The binder covers a stretch of L-amino acid N-acyltransferase YncA, from Thalassobaculum, made up of an exposed, largely hydrophobic strand, the proline-rich loop leading into it, and parts of the neighbouring helices. Every structure and every effect on binding described here is predicted by computation, not measured.

Target sequence: MTLETVRSKPAGLPSTDLPPIVFIPAGAEDIDRLVDLKVAVMRGELERLGRYTPERAREKFVARFSPERTRLIDLDGRFAGCVTVTDHGAHVEIEHLYLTPACHGSGLGSRIMGVLMDEARALGKPIRLTVLNGSPANRFYQRLGFVETERDPIDIQYFWTP

Starting binder: METRTYPLPDENRLVVRITPLPGGRAEAYFEVRNKHDKVLLSMYGPANRKDLDAYIRYFLRAWRKYRRRKRAYNRRHGLPDDQ

The binder's fourth strand pairs with the target's strand through backbone hydrogen bonds, Ser42 to target Phe23 and Tyr44 to target Ile21, while its helix lies across the loop. Each variant is built on the incumbent, the best design so far, and compared with it. Replacements are always in the binder.

## Variant 1: position 58

Changing tyrosine 58 to glutamate makes predicted affinity fall. In the binder's helix, the tyrosine rests against target Leu13. The glutamate meets target Pro20 instead, and the binder adopts a different pose. A charged carboxylate is probably a poor substitute for a broad ring among these nonpolar residues.

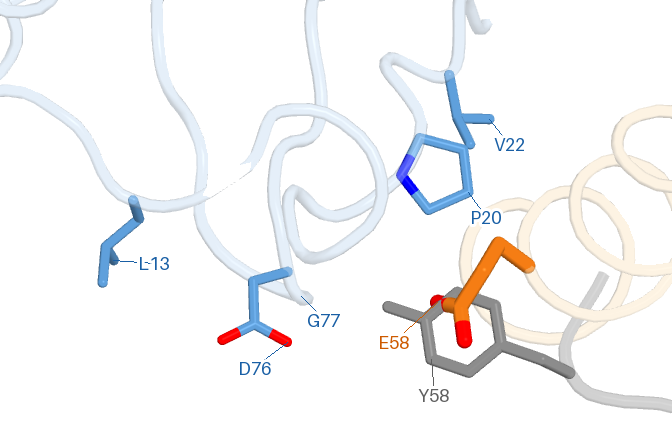
Tyrosine 58 to glutamate near target Leu13 and Pro20, with the old side chain gray, the new one orange and target residues blue. These views use one predicted model apiece and draw its polar contacts as dashes; the text goes by what most predictions agree on, which may be fewer bonds.

## Variant 2: positions 58 and 61

With tyrosine 58 to histidine and arginine 61 to threonine, the design comes out behind in the prediction. Histidine still touches target Leu13, and binder Tyr55 picks up target Pro20, but the short threonine loses the arginine's contact with target Pro10. Either the smaller, more polar ring or the lost reach could be responsible.

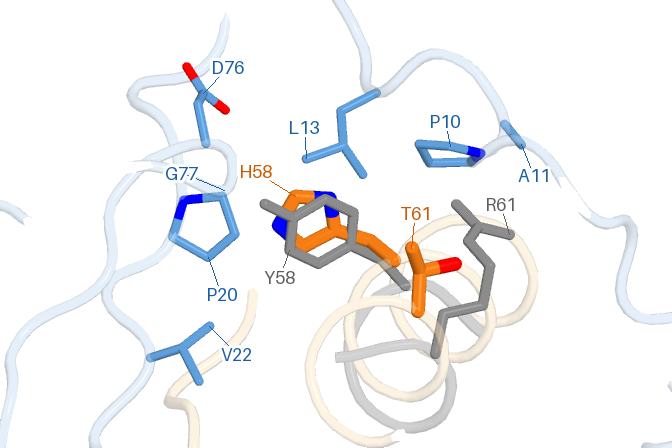
Tyrosine 58 to histidine and arginine 61 to threonine, near target Pro10, Leu13 and Pro20.

## Variant 3: positions 54 and 58

Predicted affinity decreases for alanine 54 to valine with tyrosine 58 to valine. Position 54 lets go of target Pro14, and position 58 trades target Leu13 for a faint touch on Pro20. The pose shifts, bringing binder Phe59 and Ala62 onto target Val22 but taking Tyr55 and Arg61 off target Leu13 and Pro10. Hydrophobicity alone seems insufficient here: valine has little reach, and its branching suits helices poorly.

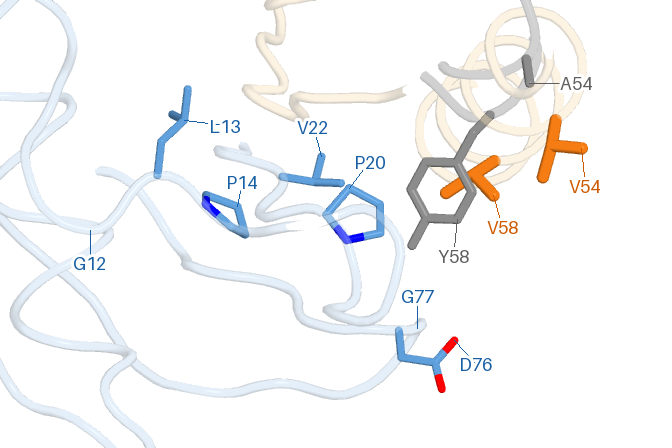
Alanine 54 to valine and tyrosine 58 to valine, near target Leu13, Pro14 and Pro20.

## Variant 4: positions 41 and 73

Leucine 41 to tryptophan, together with tyrosine 73 to lysine, sends predicted affinity down sharply. In the incumbent, Leu41 on the pairing strand nestles against target Val22 and Ile24, and Tyr73 in the helix leans on target Glu29. The variant cannot be placed reliably. Tryptophan may be too bulky, but the lysine's share is unknown.

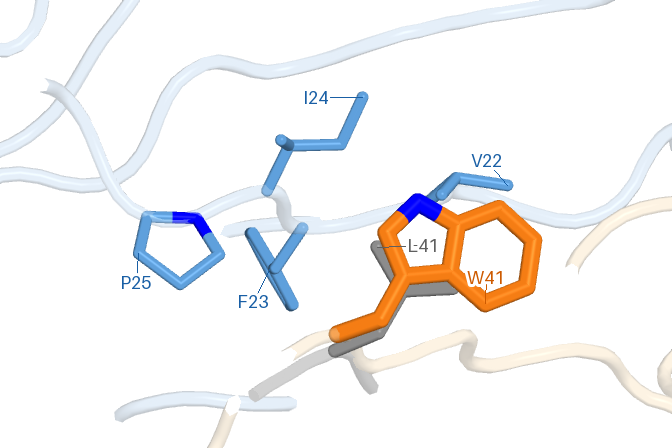
Leucine 41 to tryptophan, beside target Val22, Phe23, Ile24 and Pro25.

## Variant 5: position 41

Leucine 41 to valine leaves predicted affinity about the same, so the starting design remains the incumbent. Valine keeps target Ile24 but no longer reaches Val22. Meanwhile binder Tyr55 moves from target Pro14 to Pro20, and Tyr58 hydrogen-bonds to the backbone of target Asp76. A smaller hydrophobic residue that favors strands appears adequate.

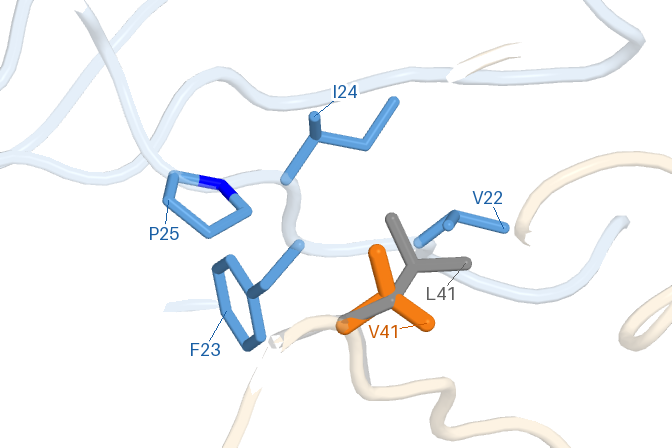
Leucine 41 to valine, beside target Val22 and Ile24.

## Variant 6: positions 43 and 46

Predicted affinity falls when methionine 43 to lysine is combined with proline 46 to glutamate. Met43 lies on target Pro20 and Val22, while Pro46 only grazes target Leu18 and Arg111. The binder takes another pose, in which the new residues merely brush target Ala11 and Leu13, respectively. The cost of burying lysine's charge is a plausible cause, though it is not isolated.

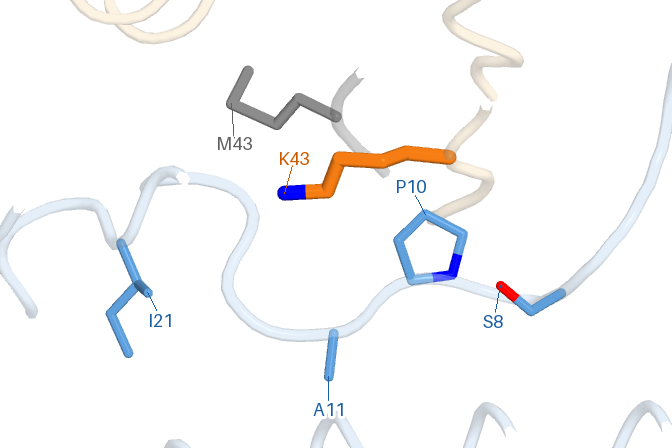
Methionine 43 to lysine, with the old binder laid onto the new pose near target Pro10, Ala11 and Ile21.

## Variant 7: position 62

Replacing alanine 62 with arginine makes predicted affinity rise sharply. From its place in the helix, alanine has no lasting contact with the target. Arginine reaches target Asp74 and forms a salt bridge, so the gain probably comes from adding a complementary charge beside the hydrophobic strand. Binder Tyr55 also gains target Pro20, while Arg61 leaves target Pro10. This variant becomes the incumbent.

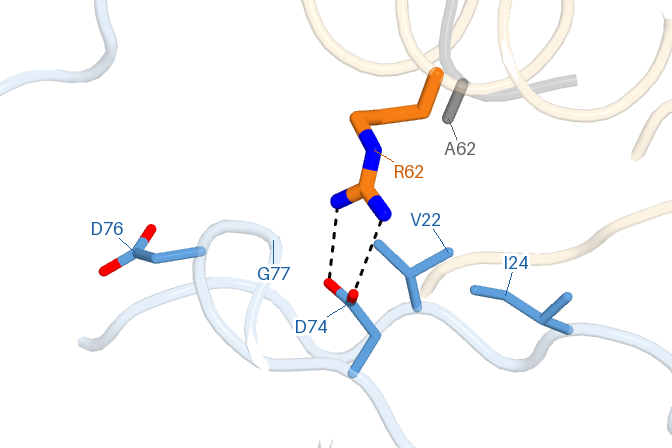
Alanine 62 to arginine, near target Val22, Ile24, Asp74 and Asp76.

## Variant 8: position 41

The design with leucine 41 to lysine comes out far behind in the prediction. Where leucine sits against target Val22 and Ile24, lysine yields no dependable model of the complex. Since valine is tolerated here, the likely problem is a charge that must shed its water to enter a nonpolar patch.

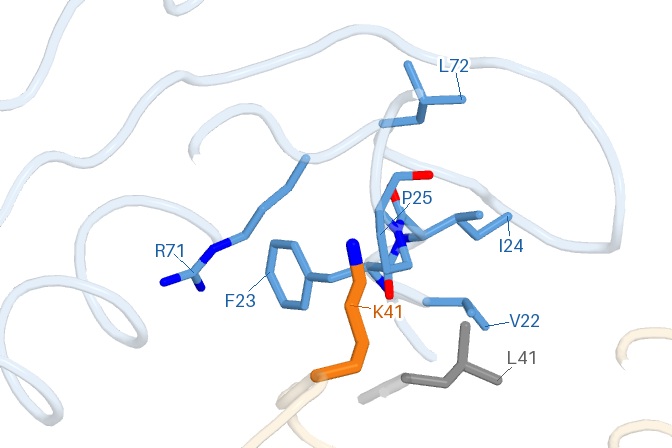
Leucine 41 to lysine, with the variant laid onto the earlier pose beside target Val22, Ile24 and Arg71.

## Variant 9: positions 46 and 81

Predicted affinity increases with proline 46 to valine and aspartate 81 to asparagine. Proline skims target Asp17, Leu18 and Arg111, and valine skims only Asp17. Position 81, in the binder's tail, makes no persistent contact either way, so the contacts do not explain the gain. Valine may steady the strand, or losing a negative charge may help near acidic target residues. Both replacements pass into the new incumbent.

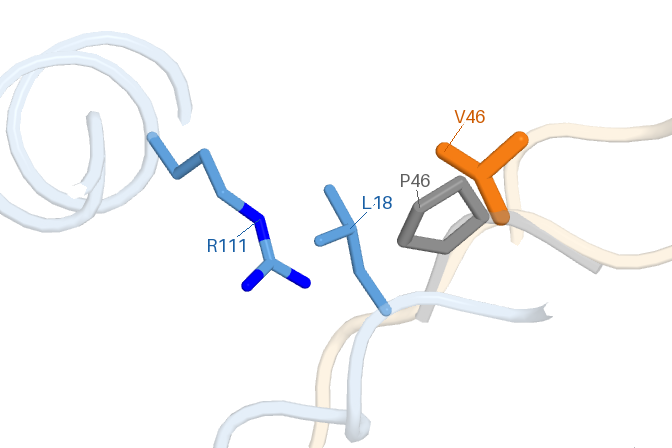
Proline 46 to valine, near target Leu18 and Arg111.

## Variant 10: position 40

Leucine 40 to glutamate makes little difference to predicted affinity and is not kept. Both side chains only graze target Pro25. This strand position presumably stays exposed enough to carry a charge, unlike its neighbour at 41.

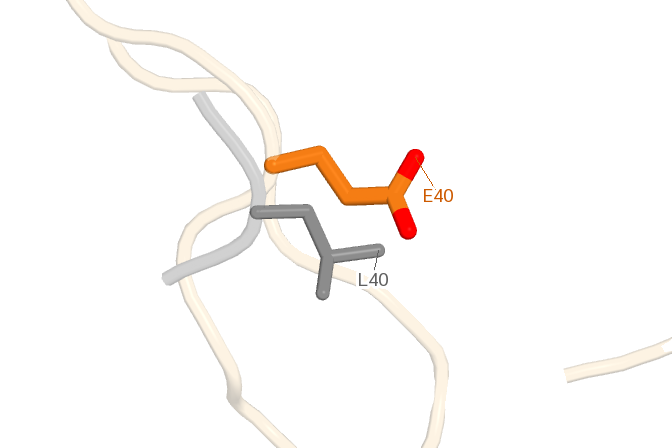
Leucine 40 to glutamate, with no target residue close enough to be drawn.

## Variant 11: positions 41 and 62

Pairing leucine 41 to alanine with arginine 62 to lysine, this variant comes out behind in the prediction. Lysine preserves the salt bridge to target Asp74, but alanine gives up leucine's packing and just brushes target Phe23 and Ile24. Binder Phe59 gains target Val22. The lost hydrophobic bulk is a reasonable suspect, although lysine may also make a weaker bridge.

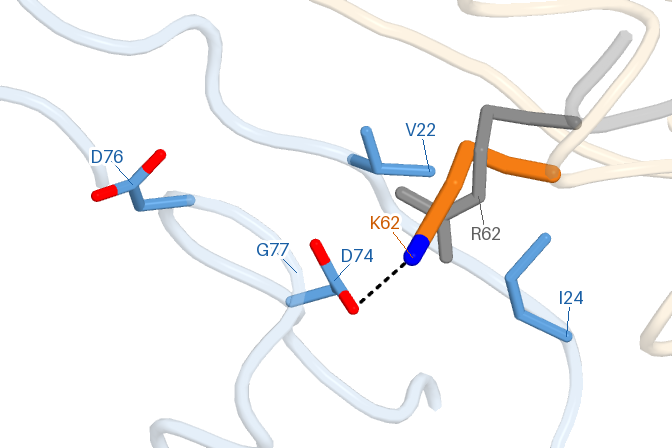
Arginine 62 to lysine, near target Asp74 and Asp76.

## Variant 12: positions 41 and 42

For leucine 41 to glutamate plus serine 42 to proline, predicted affinity falls steeply. No trustworthy pose emerges, and either replacement could account for that. Glutamate brings charge to target Val22 and Ile24, while proline lacks the backbone amide hydrogen used in strand pairing, at the very position that bonds to target Phe23.

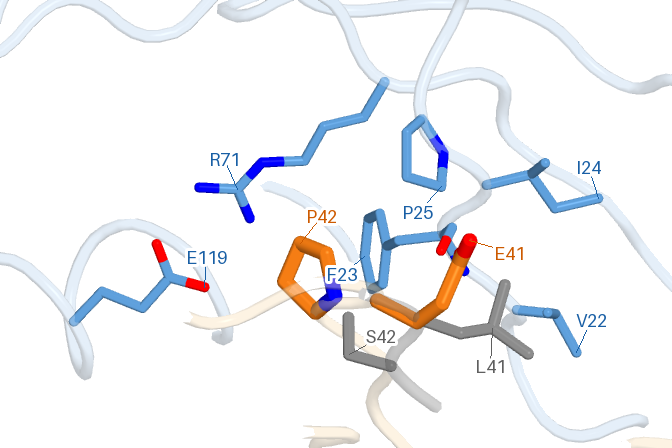
Leucine 41 to glutamate and serine 42 to proline, with the variant laid onto the earlier pose along target Val22, Phe23 and Ile24.

## Variant 13: position 44

Predicted affinity holds roughly level after tyrosine 44 to phenylalanine, and the incumbent stays. Phenylalanine retains both the backbone bond to target Ile21 and the packing against target Val115, suggesting that the hydroxyl is dispensable. Binder Arg61 adds a hydrogen bond to the backbone of target Ala11.

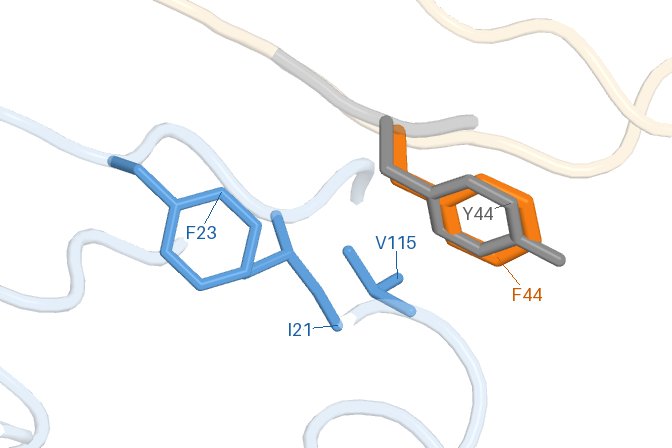
Tyrosine 44 to phenylalanine, near target Ile21, Phe23 and Val115.

## Variant 14: positions 44 and 55

Tyrosine 44 to glycine with tyrosine 55 to phenylalanine brings a large decrease in predicted affinity. Glycine keeps the backbone bond to target Ile21 but loses Val115. In the helix, Phe55 still meets target Pro20, but swaps Leu13 for Pro14 and cannot make the tyrosine's hydrogen bond to target Asp17. That missing bond, a strand loosened by glycine, or both may be responsible.

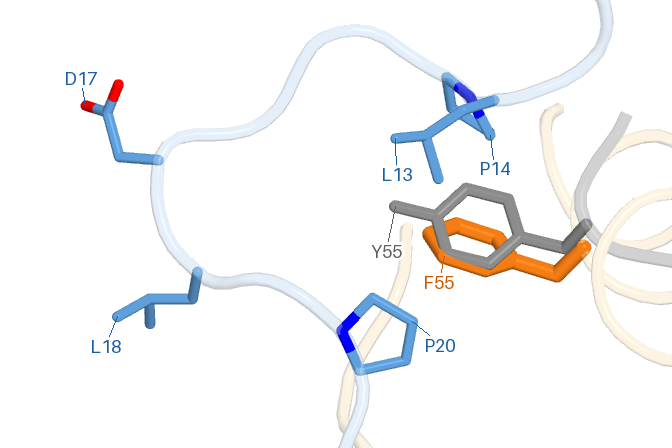
Tyrosine 55 to phenylalanine, among target Leu13, Pro14, Asp17 and Pro20.

## Variant 15: position 44

With tyrosine 44 to alanine, predicted affinity is essentially unchanged, and Tyr44 is retained. The contact with target Val115 disappears, the backbone bond to target Ile21 survives, and binder Arg61 again bonds to target Ala11. Losing the ring is therefore unlikely to explain the previous result by itself, which points toward glycine's flexibility or the replacement at 55.

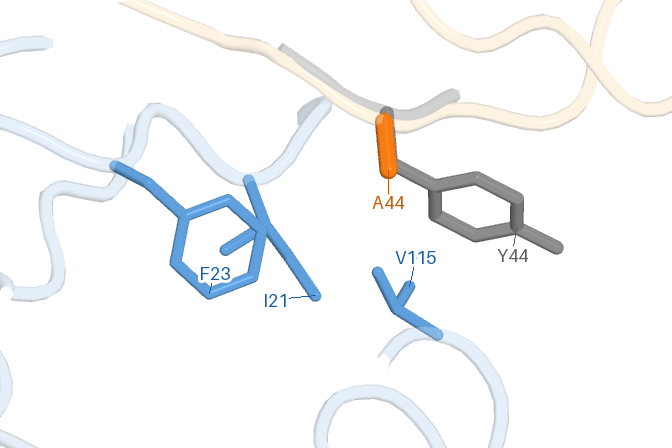
Tyrosine 44 to alanine, near target Ile21, Phe23 and Val115.

## Variant 16: positions 58 and 62

Combining tyrosine 58 to aspartate and arginine 62 to tyrosine puts the design far behind in the prediction. Aspartate abandons target Leu13 and Pro20, and Tyr62 settles on target Val22 without the salt bridge to Asp74. The pose shifts, and binder Asp51 comes off target Pro14. Both losses probably matter, but their shares cannot be separated.

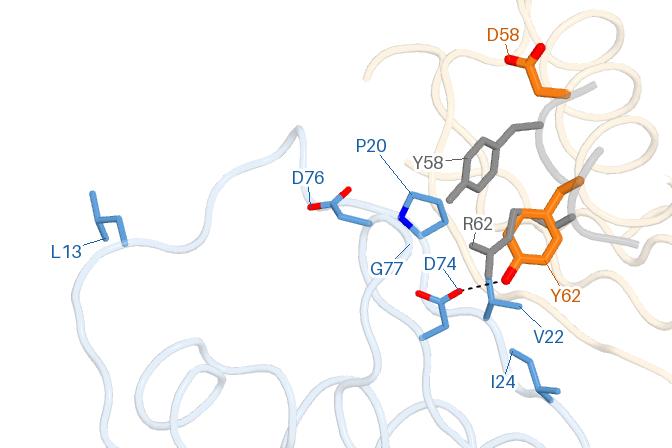
Tyrosine 58 to aspartate and arginine 62 to tyrosine, near target Leu13, Pro20, Val22 and Asp74.

## Variant 17: position 45

Glycine 45 to alanine comes out about even in the prediction and is not adopted. The added methyl group turns a glancing touch on target Pro20 into packing, and binder Tyr55 gains target Pro14. There seems to be room on this part of the strand, but extra contact need not mean higher predicted affinity.

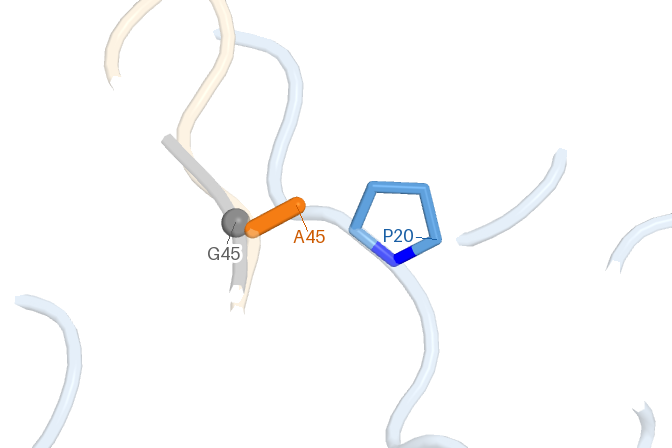
Glycine 45 to alanine, beside target Pro20.

## Variant 18: positions 40 and 43

Predicted affinity decreases greatly with leucine 40 to lysine and methionine 43 to phenylalanine. Lysine only brushes target Pro25 and Glu68, while Phe43 lies on target Phe23 in place of Pro20 and Val22. The pose shifts, and binder Tyr29 loses target Val115 and Asp118. Because position 40 tolerates glutamate, a rigid ring fitting poorly in flexible methionine's place seems the likelier cause, though lysine is not cleared.

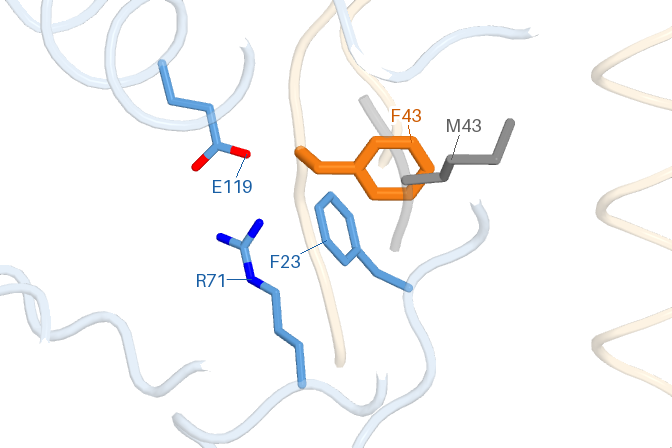
Methionine 43 to phenylalanine, with the old binder laid onto the new pose near target Phe23, Arg71 and Glu119.

## What this target wants

The best design overall is variant 9, carrying alanine 62 to arginine, proline 46 to valine and aspartate 81 to asparagine. It comes out far ahead of the start in the prediction, with a confidently modelled interface.

Final binder: METRTYPLPDENRLVVRITPLPGGRAEAYFEVRNKHDKVLLSMYGVANRKDLDAYIRYFLRRWRKYRRRKRAYNRRHGLPNDQ

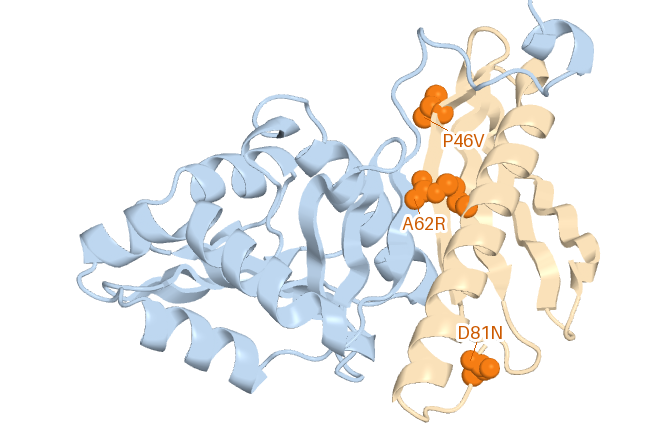
The final complex, with the target pale blue, the binder pale orange and the side chains that differ from the start as orange spheres.

The predictions favor a binder strand paired with target Ile21 and Phe23 through the backbone of positions 44 and 42. Position 41 suits a medium hydrophobic side chain, leucine or valine, against target Ile24, and methionine remains the preferred residue at 43, over target Pro20 and Val22. Positions 40, 44 and 45 tolerate some change.

On the helix, they favor tyrosines at 55 and 58 against target Leu13 and Pro20, with Tyr55 also bonding to target Asp17. The clearest single gain is arginine at 62, reaching target Asp74. Valine 46 and asparagine 81 are supported only as a pair.

The predictions argue against charge at 41 or an acidic residue at 58. Less certainly, since these come only in combination, they disfavor tryptophan or alanine at 41, lysine or phenylalanine at 43, and proline at 42 or glycine at 44, where the strands pair.